# Swaps in a minibinder against phosphohistidine phosphatase

The target was phosphohistidine phosphatase from Mucilaginibacter.

Target sequence: MKKLLLIRHAEALPHSEKGDYYRPLSQKGEADVKNLAQKLNANNLVPEQIICSAALRTQTTANTLATAFNINNLKATEAIYEASENTLLREINHFSNAYDFVAMVGHNPSIAYLLLNLTGKVRDVPPCTAVTVVFEDADSWQEITHESGVITWYATPS

Starting binder sequence: LKGFTLENRFKMYDLVKDDPEKLRIYMQLVDADDAGVLSSEFSDEMKELMRELYEKNGLEFVED

This is the structural model for those sequences.
Amino acid sequence: MKKLLLIRHAEALPHSEKGDYYRPLSQKGEADVKNLAQKLNANNLVPEQIICSAALRTQTTANTLATAFNINNLKATEAIYEASENTLLREINHFSNAYDFVAMVGHNPSIAYLLLNLTGKVRDVPPCTAVTVVFEDADSWQEITHESGVITWYATPS
Amino acid sequence: LKGFTLENRFKMYDLVKDDPEKLRIYMQLVDADDAGVLSSEFSDEMKELMRELYEKNGLEFVED
């Protein structure tokens, strides 16, 4: 059984002098991540590893979560930045089989479309939304494919 | 922004998902709209892509 926690980064400012890659979280975004971390902790939904896009807004979201979870296993990758849902699925297929519960912190629309692809469910994914998807019949991340997962938990900031 | 519904966002995503440059711009459009940025304040490349995607979906793009 594999479990995936899909997270869209929290609200970011609309502009940065350094470009899109460096757009920081808004004050609301920072507060929302702390609230999300509290909800995840309270529900015993603490991943063994967090994989995030290397953009500032996704790394800040992931770092805040990792701190709140008291885990050190956080990896940032450029492969998720501006990636299609097919690319995100390929990244998931390369996750380490040493971990059964992994979080991915990424960007929309690809996170929302990936969720649709994996589960067959259309769900709104506003900033700082987290969705737990369980793949009951998967023994490896390589087996994760379309319509193979079930949504077991869903939280938005509001 | 009129016409930028969840359903239409998915249709527009399908048109750009295999074009990395357009996908980059489209992700910026989605983030900006979710943050409440008016489309009149979008960059020229964002507005140009928005017009293209609206036209391809039979929608009229009206700046707000």
């Amino acid at each position: 059984m594999k479990k995936l926690l899909l997270i869209r980064h929290a609200e970011a400012l609309p502009h940065s002098e350094k470009g899109d890659y460096y757009r920081p979280l808004s004050q609301k975004g920072e507060a929302d991540v702390k609230n999300l971390a509290q909800k995840l902790n309270a529900n015993n939904l603490v991943p063994e590893q967090i994989i995030c896009s290397a953009a500032l807004r996704t790394q800040t979201t992931a770092n805040t979560l990792a701190t709140a979870f008291n885990i050190n296993n956080l990896k940032a990758t450029e492969a998720i930045y501006e990636a299609s849902e097919n690319t995100l699925l390929r990244e998931i297929n390369h996750f380490s089989n040493a971990y059964d519960f992994v979080a991915m912190v990424g960007h929309n629309p690809s996170i929302a479309y990936l969720l649709l692809n994996l589960t067959g469910k259309v769900r709104d994914v506003p900033p700082c939304t987290a969705v737990t998807v369980v793949f009951e019949d998967a023994d490896s991340w390589q087996e994760i494919t379309h319509e193979s997962g079930v949504i077991t938990w869903y939280a938005t900031p509001s | 922004l009129k016409g930028f519904t969840l359903e239409n966002r998915f249709k527009m995503y399908d048109l750009v998902k295999d074009d990395p440059e357009k996908l980059r711009i489209y992700m910026q459009l989605v983030d900006a709209d979710d943050a409440g940025v008016l489309s009149s304040e979008f960059s020229d490349e964002m507005k140009e892509l928005m017009r293209e995607l609206y036209e391809k979906n039979g929608l009229e793009f009206v700046e707000d």

All structures and binding outcomes were computed predictions, not measurements.

## Step 1: F10L

Following F10L, the target was predicted to be bound about as well as by the parent, here the starting design. Neither version had a reliable placement on the target, so contacts could not distinguish phenylalanine from leucine at this helix 1 position. The swap was not kept.

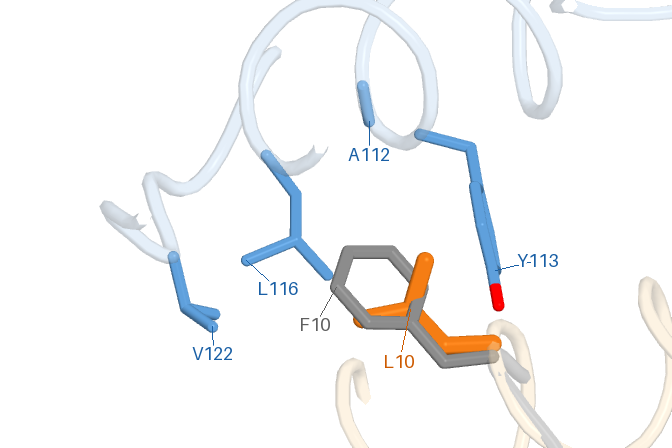
F10L, with the old side chain in gray, the new one in orange, and target Ala112, Tyr113, Leu116 and Val122 in blue. These views use one predicted model apiece and draw its polar contacts as dashes; some don't hold up in repeat predictions, and the text doesn't count them.

## Step 2: M27R

M27R in the binder was expected to lower affinity. It put a positive charge in place of a flexible hydrophobic side chain on helix 2. Both complexes were too uncertain to show a cause, and Met27 stayed.

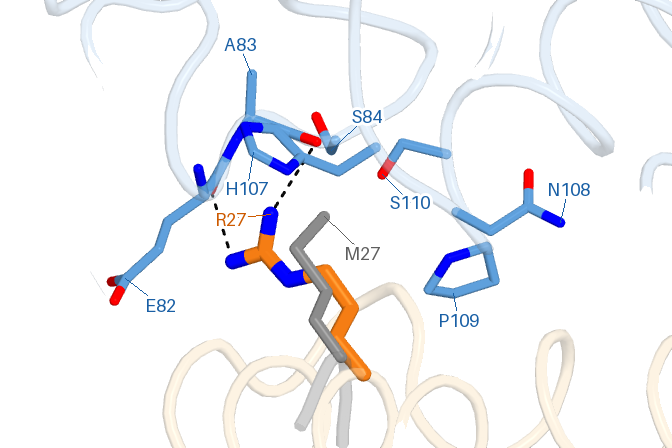
M27R with target residues including Glu82, His107 and Asn108.

## Step 3: L6F/D34M

The short version for L6F/D34M: likely worse binding. Helix 1 gained an aromatic ring and helix 2 lost an acid. With no dependable model before or after, neither swap could be singled out, and both were dropped.

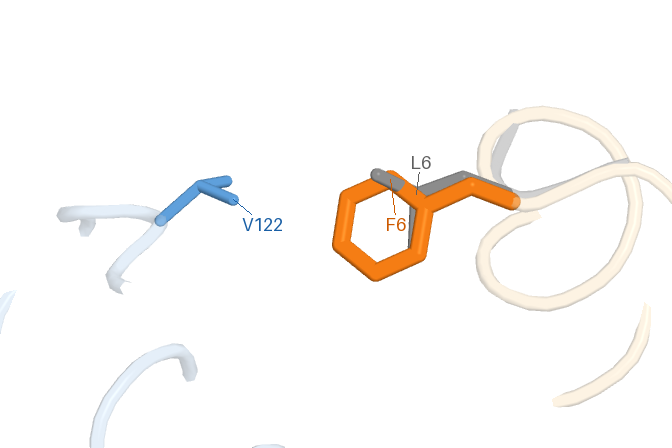
L6F near target Val122, with the old binder laid onto the new pose.

## Step 4: Y13N/D31Y

Modelled binding under Y13N/D31Y was impaired. A helix 1 tyrosine became a small amide, while a helix 2 aspartate became a tyrosine. The binder's placement remained unresolved, and the parent stood.

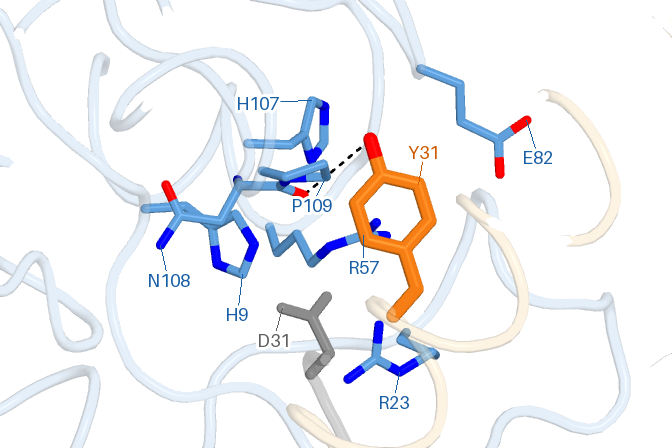
D31Y with target residues including His9, Arg23 and Arg57.

## Step 5: L6E/L23F

Following L6E/L23F, the target was predicted to be bound less well than by the parent. One leucine on each helix was replaced, by an acid and an aromatic residue respectively. No trustworthy contacts explained the decline, and both leucines stayed.

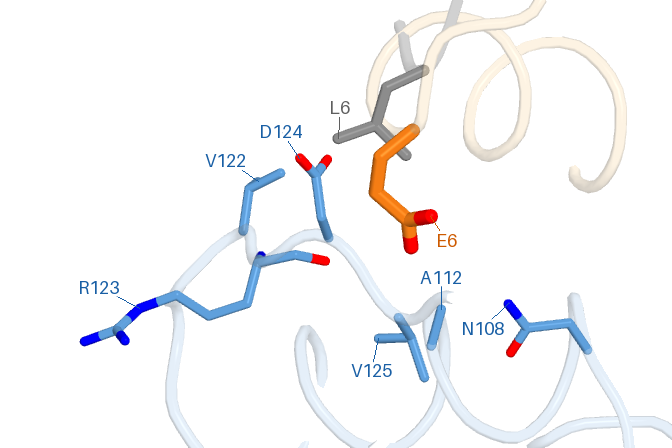
L6E with target residues including Val122, Arg123 and Asp124.

## Step 6: D31Y

D31Y alone was expected to leave affinity about unchanged, and was not kept. The complex was still uncertain, but the comparison suggested that the loss in step 4 came from Y13N, alone or in combination.

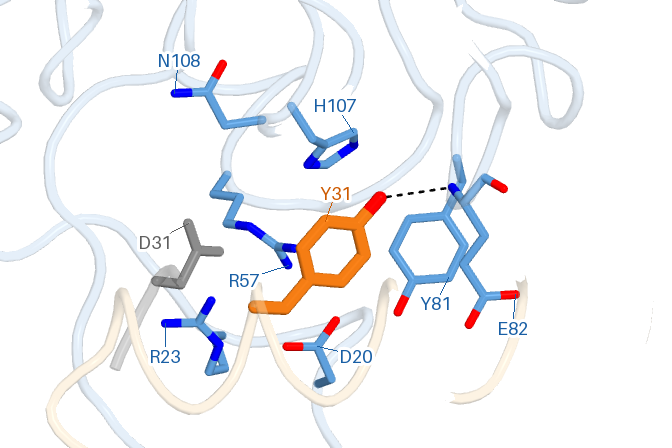
D31Y with target residues including Asp20, Arg23 and Arg57.

## Step 7: L29V

The short version for L29V: likely much better binding. The binder now took a well-defined position on the target, although Val29, on helix 2, made no consistent contact with it. The smaller side chain may have changed how the binder's helices settled together, but the contacts did not explain the gain. This variant became the parent.

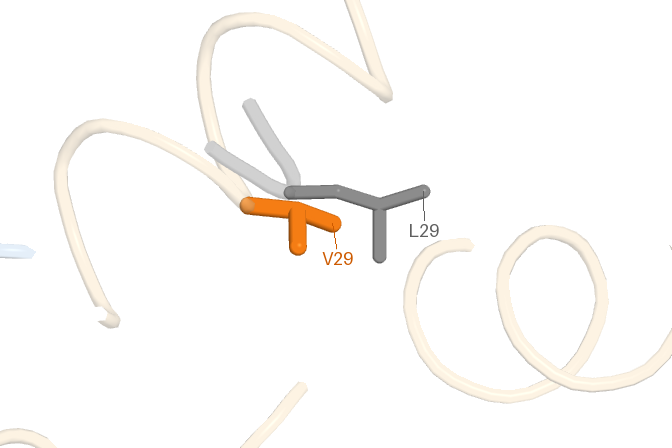
L29V, with no target residue close enough to be drawn.

## Step 8: D31L

Predicted binding under D31L was severely impaired. Binder Asp31 had formed salt bridges with target Arg8, Arg23 and Arg57, and a hydrogen bond to His9. Leucine is similar in size but can make none of these bonds, which probably explained why the complex lost its defined arrangement. Asp31 stayed.

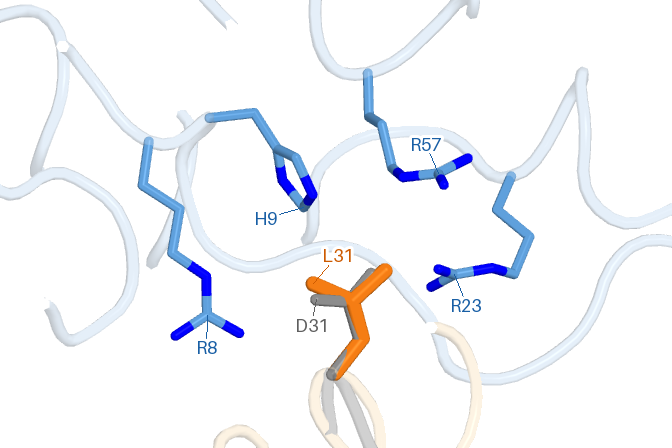
D31L laid onto the parent's pose, with target Arg8, His9, Arg23 and Arg57.

## Step 9: M27I

Following M27I, the target was predicted to be bound far less well than by the parent. Binder Met27 had rested against target Glu82, His107 and Asn108, whereas isoleucine reached only Glu82. Binder Asp31 also lost its packing against target Arg23. The shorter, branched side chain apparently fitted this space poorly, and it was dropped.

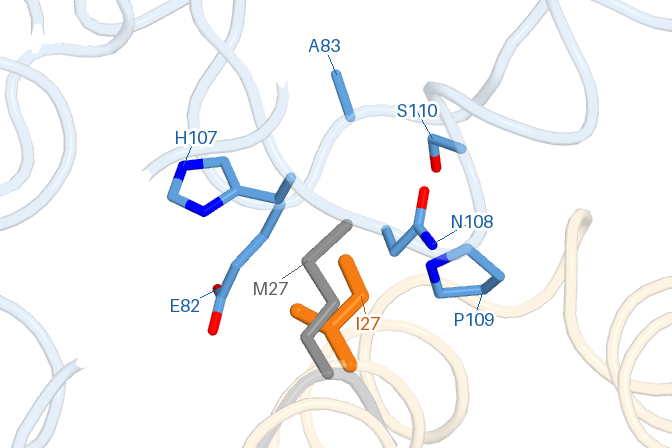
M27I with target residues including Glu82, His107 and Asn108.

## Step 10: D14E

D14E in the binder was expected to raise affinity. Both acids at this helix 1 position lay against target Tyr113 and hydrogen-bonded to it. Glutamate's extra methylene may have eased the geometry, though the contacts themselves did not change. Glu14 joined Val29 in the parent.

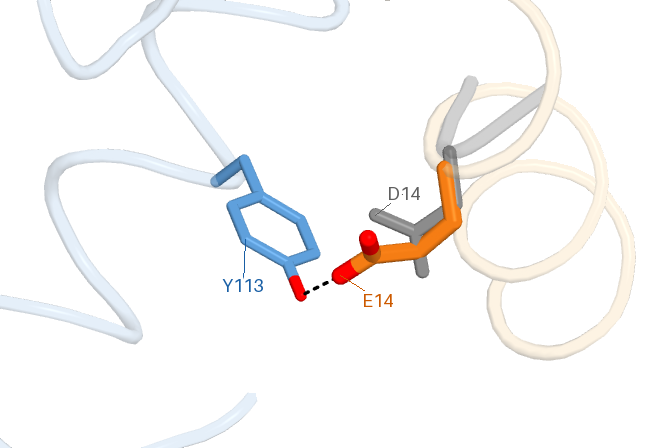
D14E beside target Tyr113.

## Step 11: D34I

The short version for D34I: likely far worse binding. Asp34, on binder helix 2, had made a salt bridge with target Arg8 and touched Pro127. Isoleucine left the binder without a reliable placement, plausibly because the target's arginine cluster needed this second acid too. The parent stood.

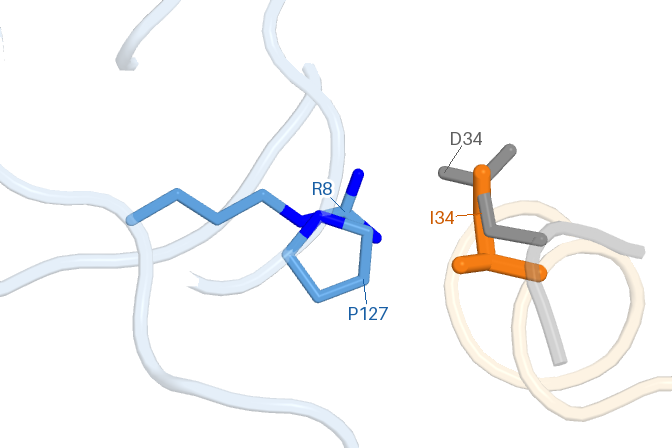
D34I with target Arg8 and Pro127.

## Step 12: L23F/Q28G

Computed binding under L23F/Q28G was greatly impaired. Binder Leu23 had sat against target Ala83 and Ser84, while binder Gln28 only grazed target Asp20. The variant had no well-defined complex. The ring may have crowded the interface, or glycine may have loosened helix 2, but the two effects were not separated. Neither swap was kept.

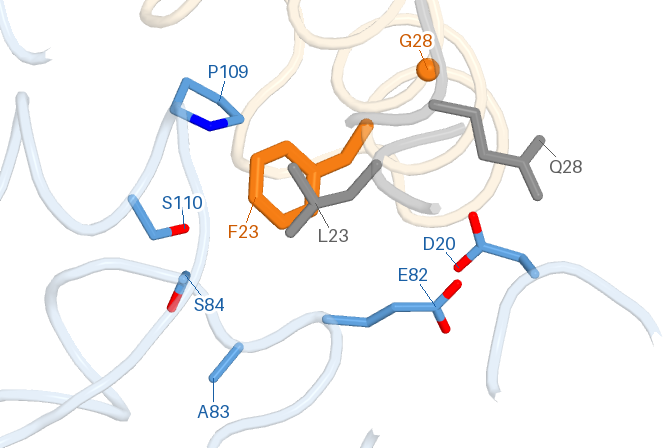
L23F/Q28G with target residues including Asp20, Ala83 and Ser84.

## Step 13: L23H/Q28K

Following L23H/Q28K, predicted binding was weaker than the parent's. Binder His23 kept the contact with target Ser84, lost Ala83 and hydrogen-bonded to Ser110, while binder Lys28 found no regular partner.

Elsewhere, binder Tyr13 and Lys17 lost their hydrogen bond and salt bridge to target Glu85. Binder Val30 gained contact with target Pro109, but binder Asp31 now lay near the like charge of target Asp20. The whole binder seemed to have shifted, and the pair was dropped.

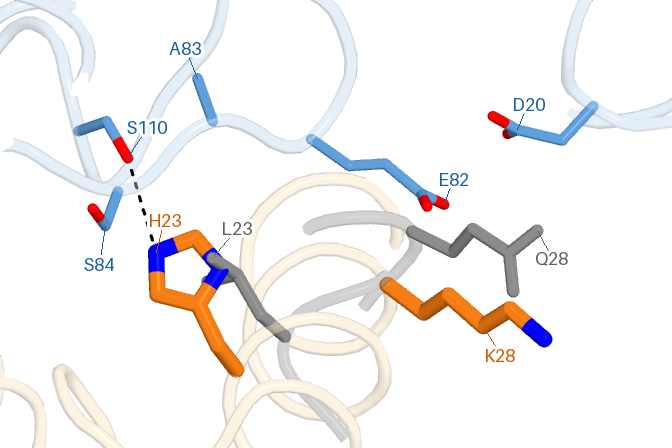
L23H/Q28K with target residues including Asp20, Ser84 and Ser110.

## Step 14: M27E

M27E in the binder was expected to raise affinity. Glutamate gave up methionine's contact with target Glu82 but stayed against His107, adding a hydrogen bond to it and a salt bridge with Arg57. These gains presumably outweighed the nearby negative charge of target Asp20. Glu27 went into the parent.

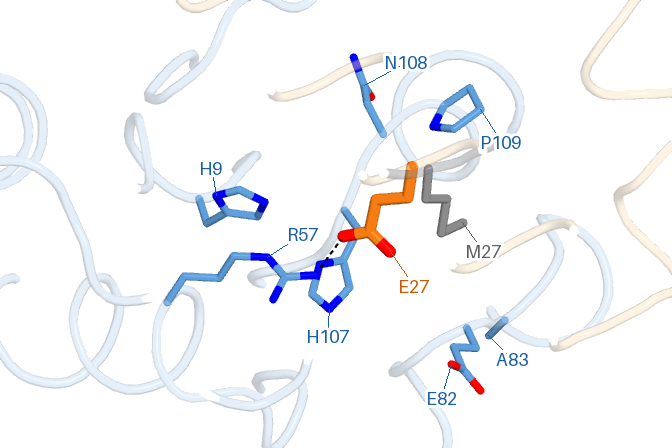
M27E with target residues including Arg57, Glu82 and His107.

## Step 15: Y26L/E27M

The short version for Y26L/E27M: likely better binding. Binder Leu26 lay against target Pro109, as tyrosine had, and the restored Met27 traded glutamate's polar bonds for packing against target Glu82 and His107. Binder Arg24 gained contact with target Tyr81, although binder Tyr13 lost a hydrogen bond to target Ser110 and binder Arg9 approached the like-charged target Arg8.

This variant became the parent. It differed from the step 10 design only by Y26L, so leucine was favored over tyrosine alongside Met27, perhaps as a more compact fit against the proline. Leu26 with Glu27 was not tested.

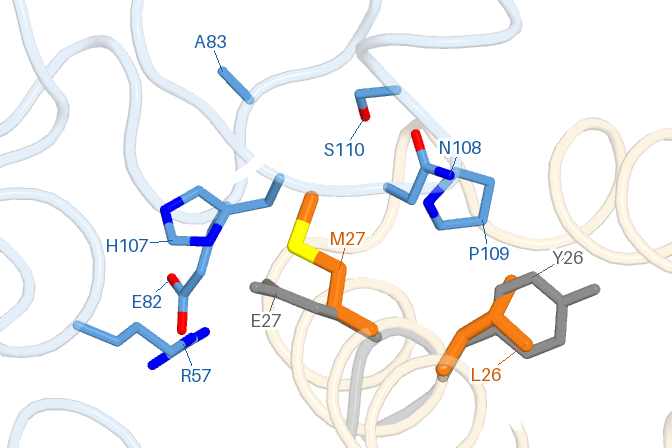
Y26L/E27M with target residues including Arg57, His107 and Pro109.

## Step 16: F10W

Modelled binding under F10W was sharply impaired. Binder Phe10 had covered target Ala112, Tyr113 and Leu116. Tryptophan kept the last two but lost Ala112, and binder Leu6 came away from target Asp124. The larger ring probably seated less well on this hydrophobic patch. Phe10 stayed.

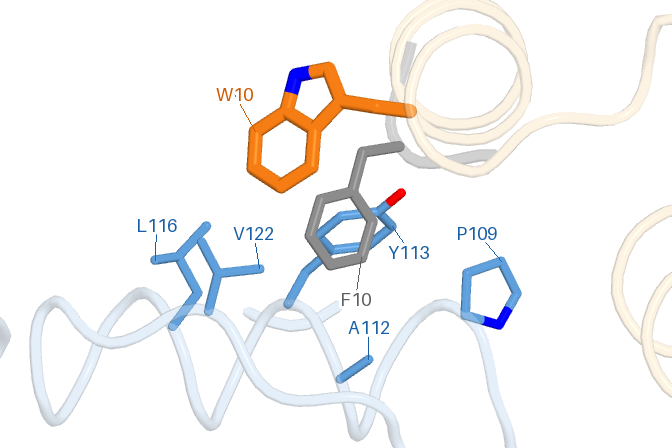
F10W with target residues including Ala112, Tyr113 and Leu116.

## Step 17: R24Y/D31W

Following R24Y/D31W, the target was predicted to be bound much less well than by the parent. Binder Arg24 had lain against target Asp20, Tyr81 and Glu82, forming a salt bridge with the last, while binder Asp31 had engaged the three target arginines. With both charges replaced by bulky rings, the placement became uncertain. Either loss could have contributed, and the pair was dropped.

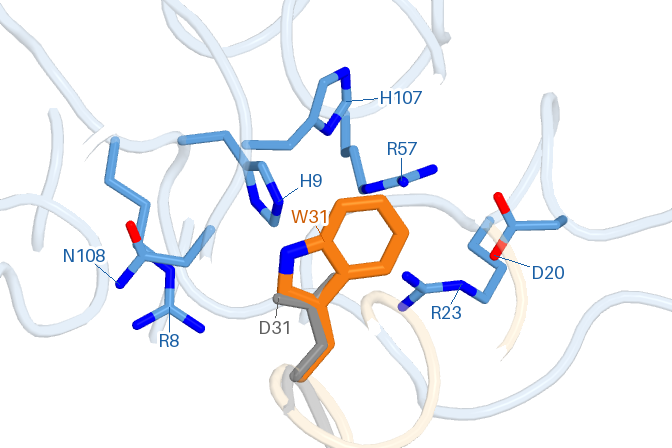
D31W laid onto the parent's pose, with target residues including Arg8, Arg23 and Arg57.

## Step 18: F10M

F10M in the binder was expected to lower affinity greatly. Methionine touched target Tyr113, Leu116 and Val122 but, like tryptophan, missed Ala112. Binder Arg24 lost target Tyr81, and binder Gln28 exchanged a hydrogen bond to the backbone of target Pro14 for contact with Asp20. A flexible chain apparently could not stand in for the flat phenyl ring, and the parent stood.

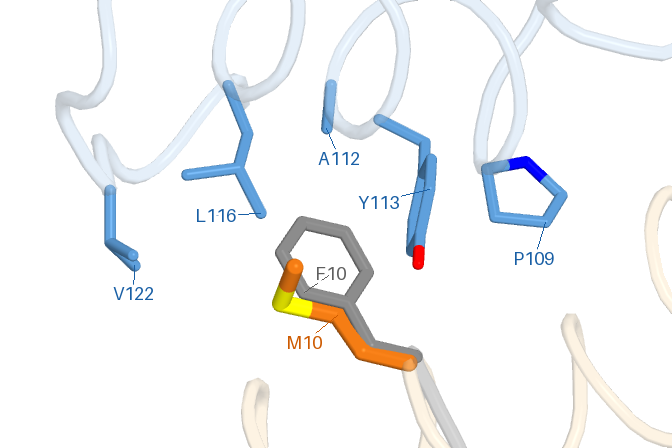
F10M with target residues including Ala112, Tyr113, Leu116 and Val122.

## The final design

The best design was that of step 15, carrying D14E/Y26L/L29V. It had a confidently modelled interface and was predicted to bind far better than the start.

Final binder sequence: LKGFTLENRFKMYELVKDDPEKLRILMQVVDADDAGVLSSEFSDEMKELMRELYEKNGLEFVED

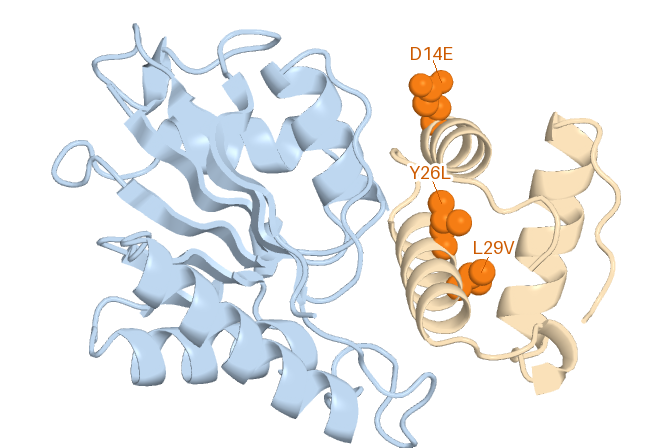
The whole final complex, with the target in pale blue, the binder in pale orange and the side chains that differ from the start as orange spheres.

## What this target wanted from a binder

The predictions favored aspartate at binder positions 31 and 34, the first meeting target Arg8, Arg23, Arg57 and His9, the second Arg8. They also favored binder Phe10 on the patch formed by target Ala112, Tyr113 and Leu116. Swaps at 10 and 31 looked harmless only while the parent had no settled interface to lose.

On binder helix 2, position 27 did best with an unbranched side chain reaching target His107, either methionine or glutamate. Leucine was preferred at 26, against target Pro109, and valine at 29, despite having no steady target contact. On helix 1, glutamate was preferred at 14, beside target Tyr113. Binder Tyr13 and Lys17 engaged target Glu85, and binder Leu23 and Arg24 met target Glu82, though none of these four was swapped alone.

Once the interface was defined, the predictions argued against hydrophobic replacements for the acids at 31 and 34, tryptophan or methionine at 10, isoleucine at 27, and both paired swaps at 23 and 28.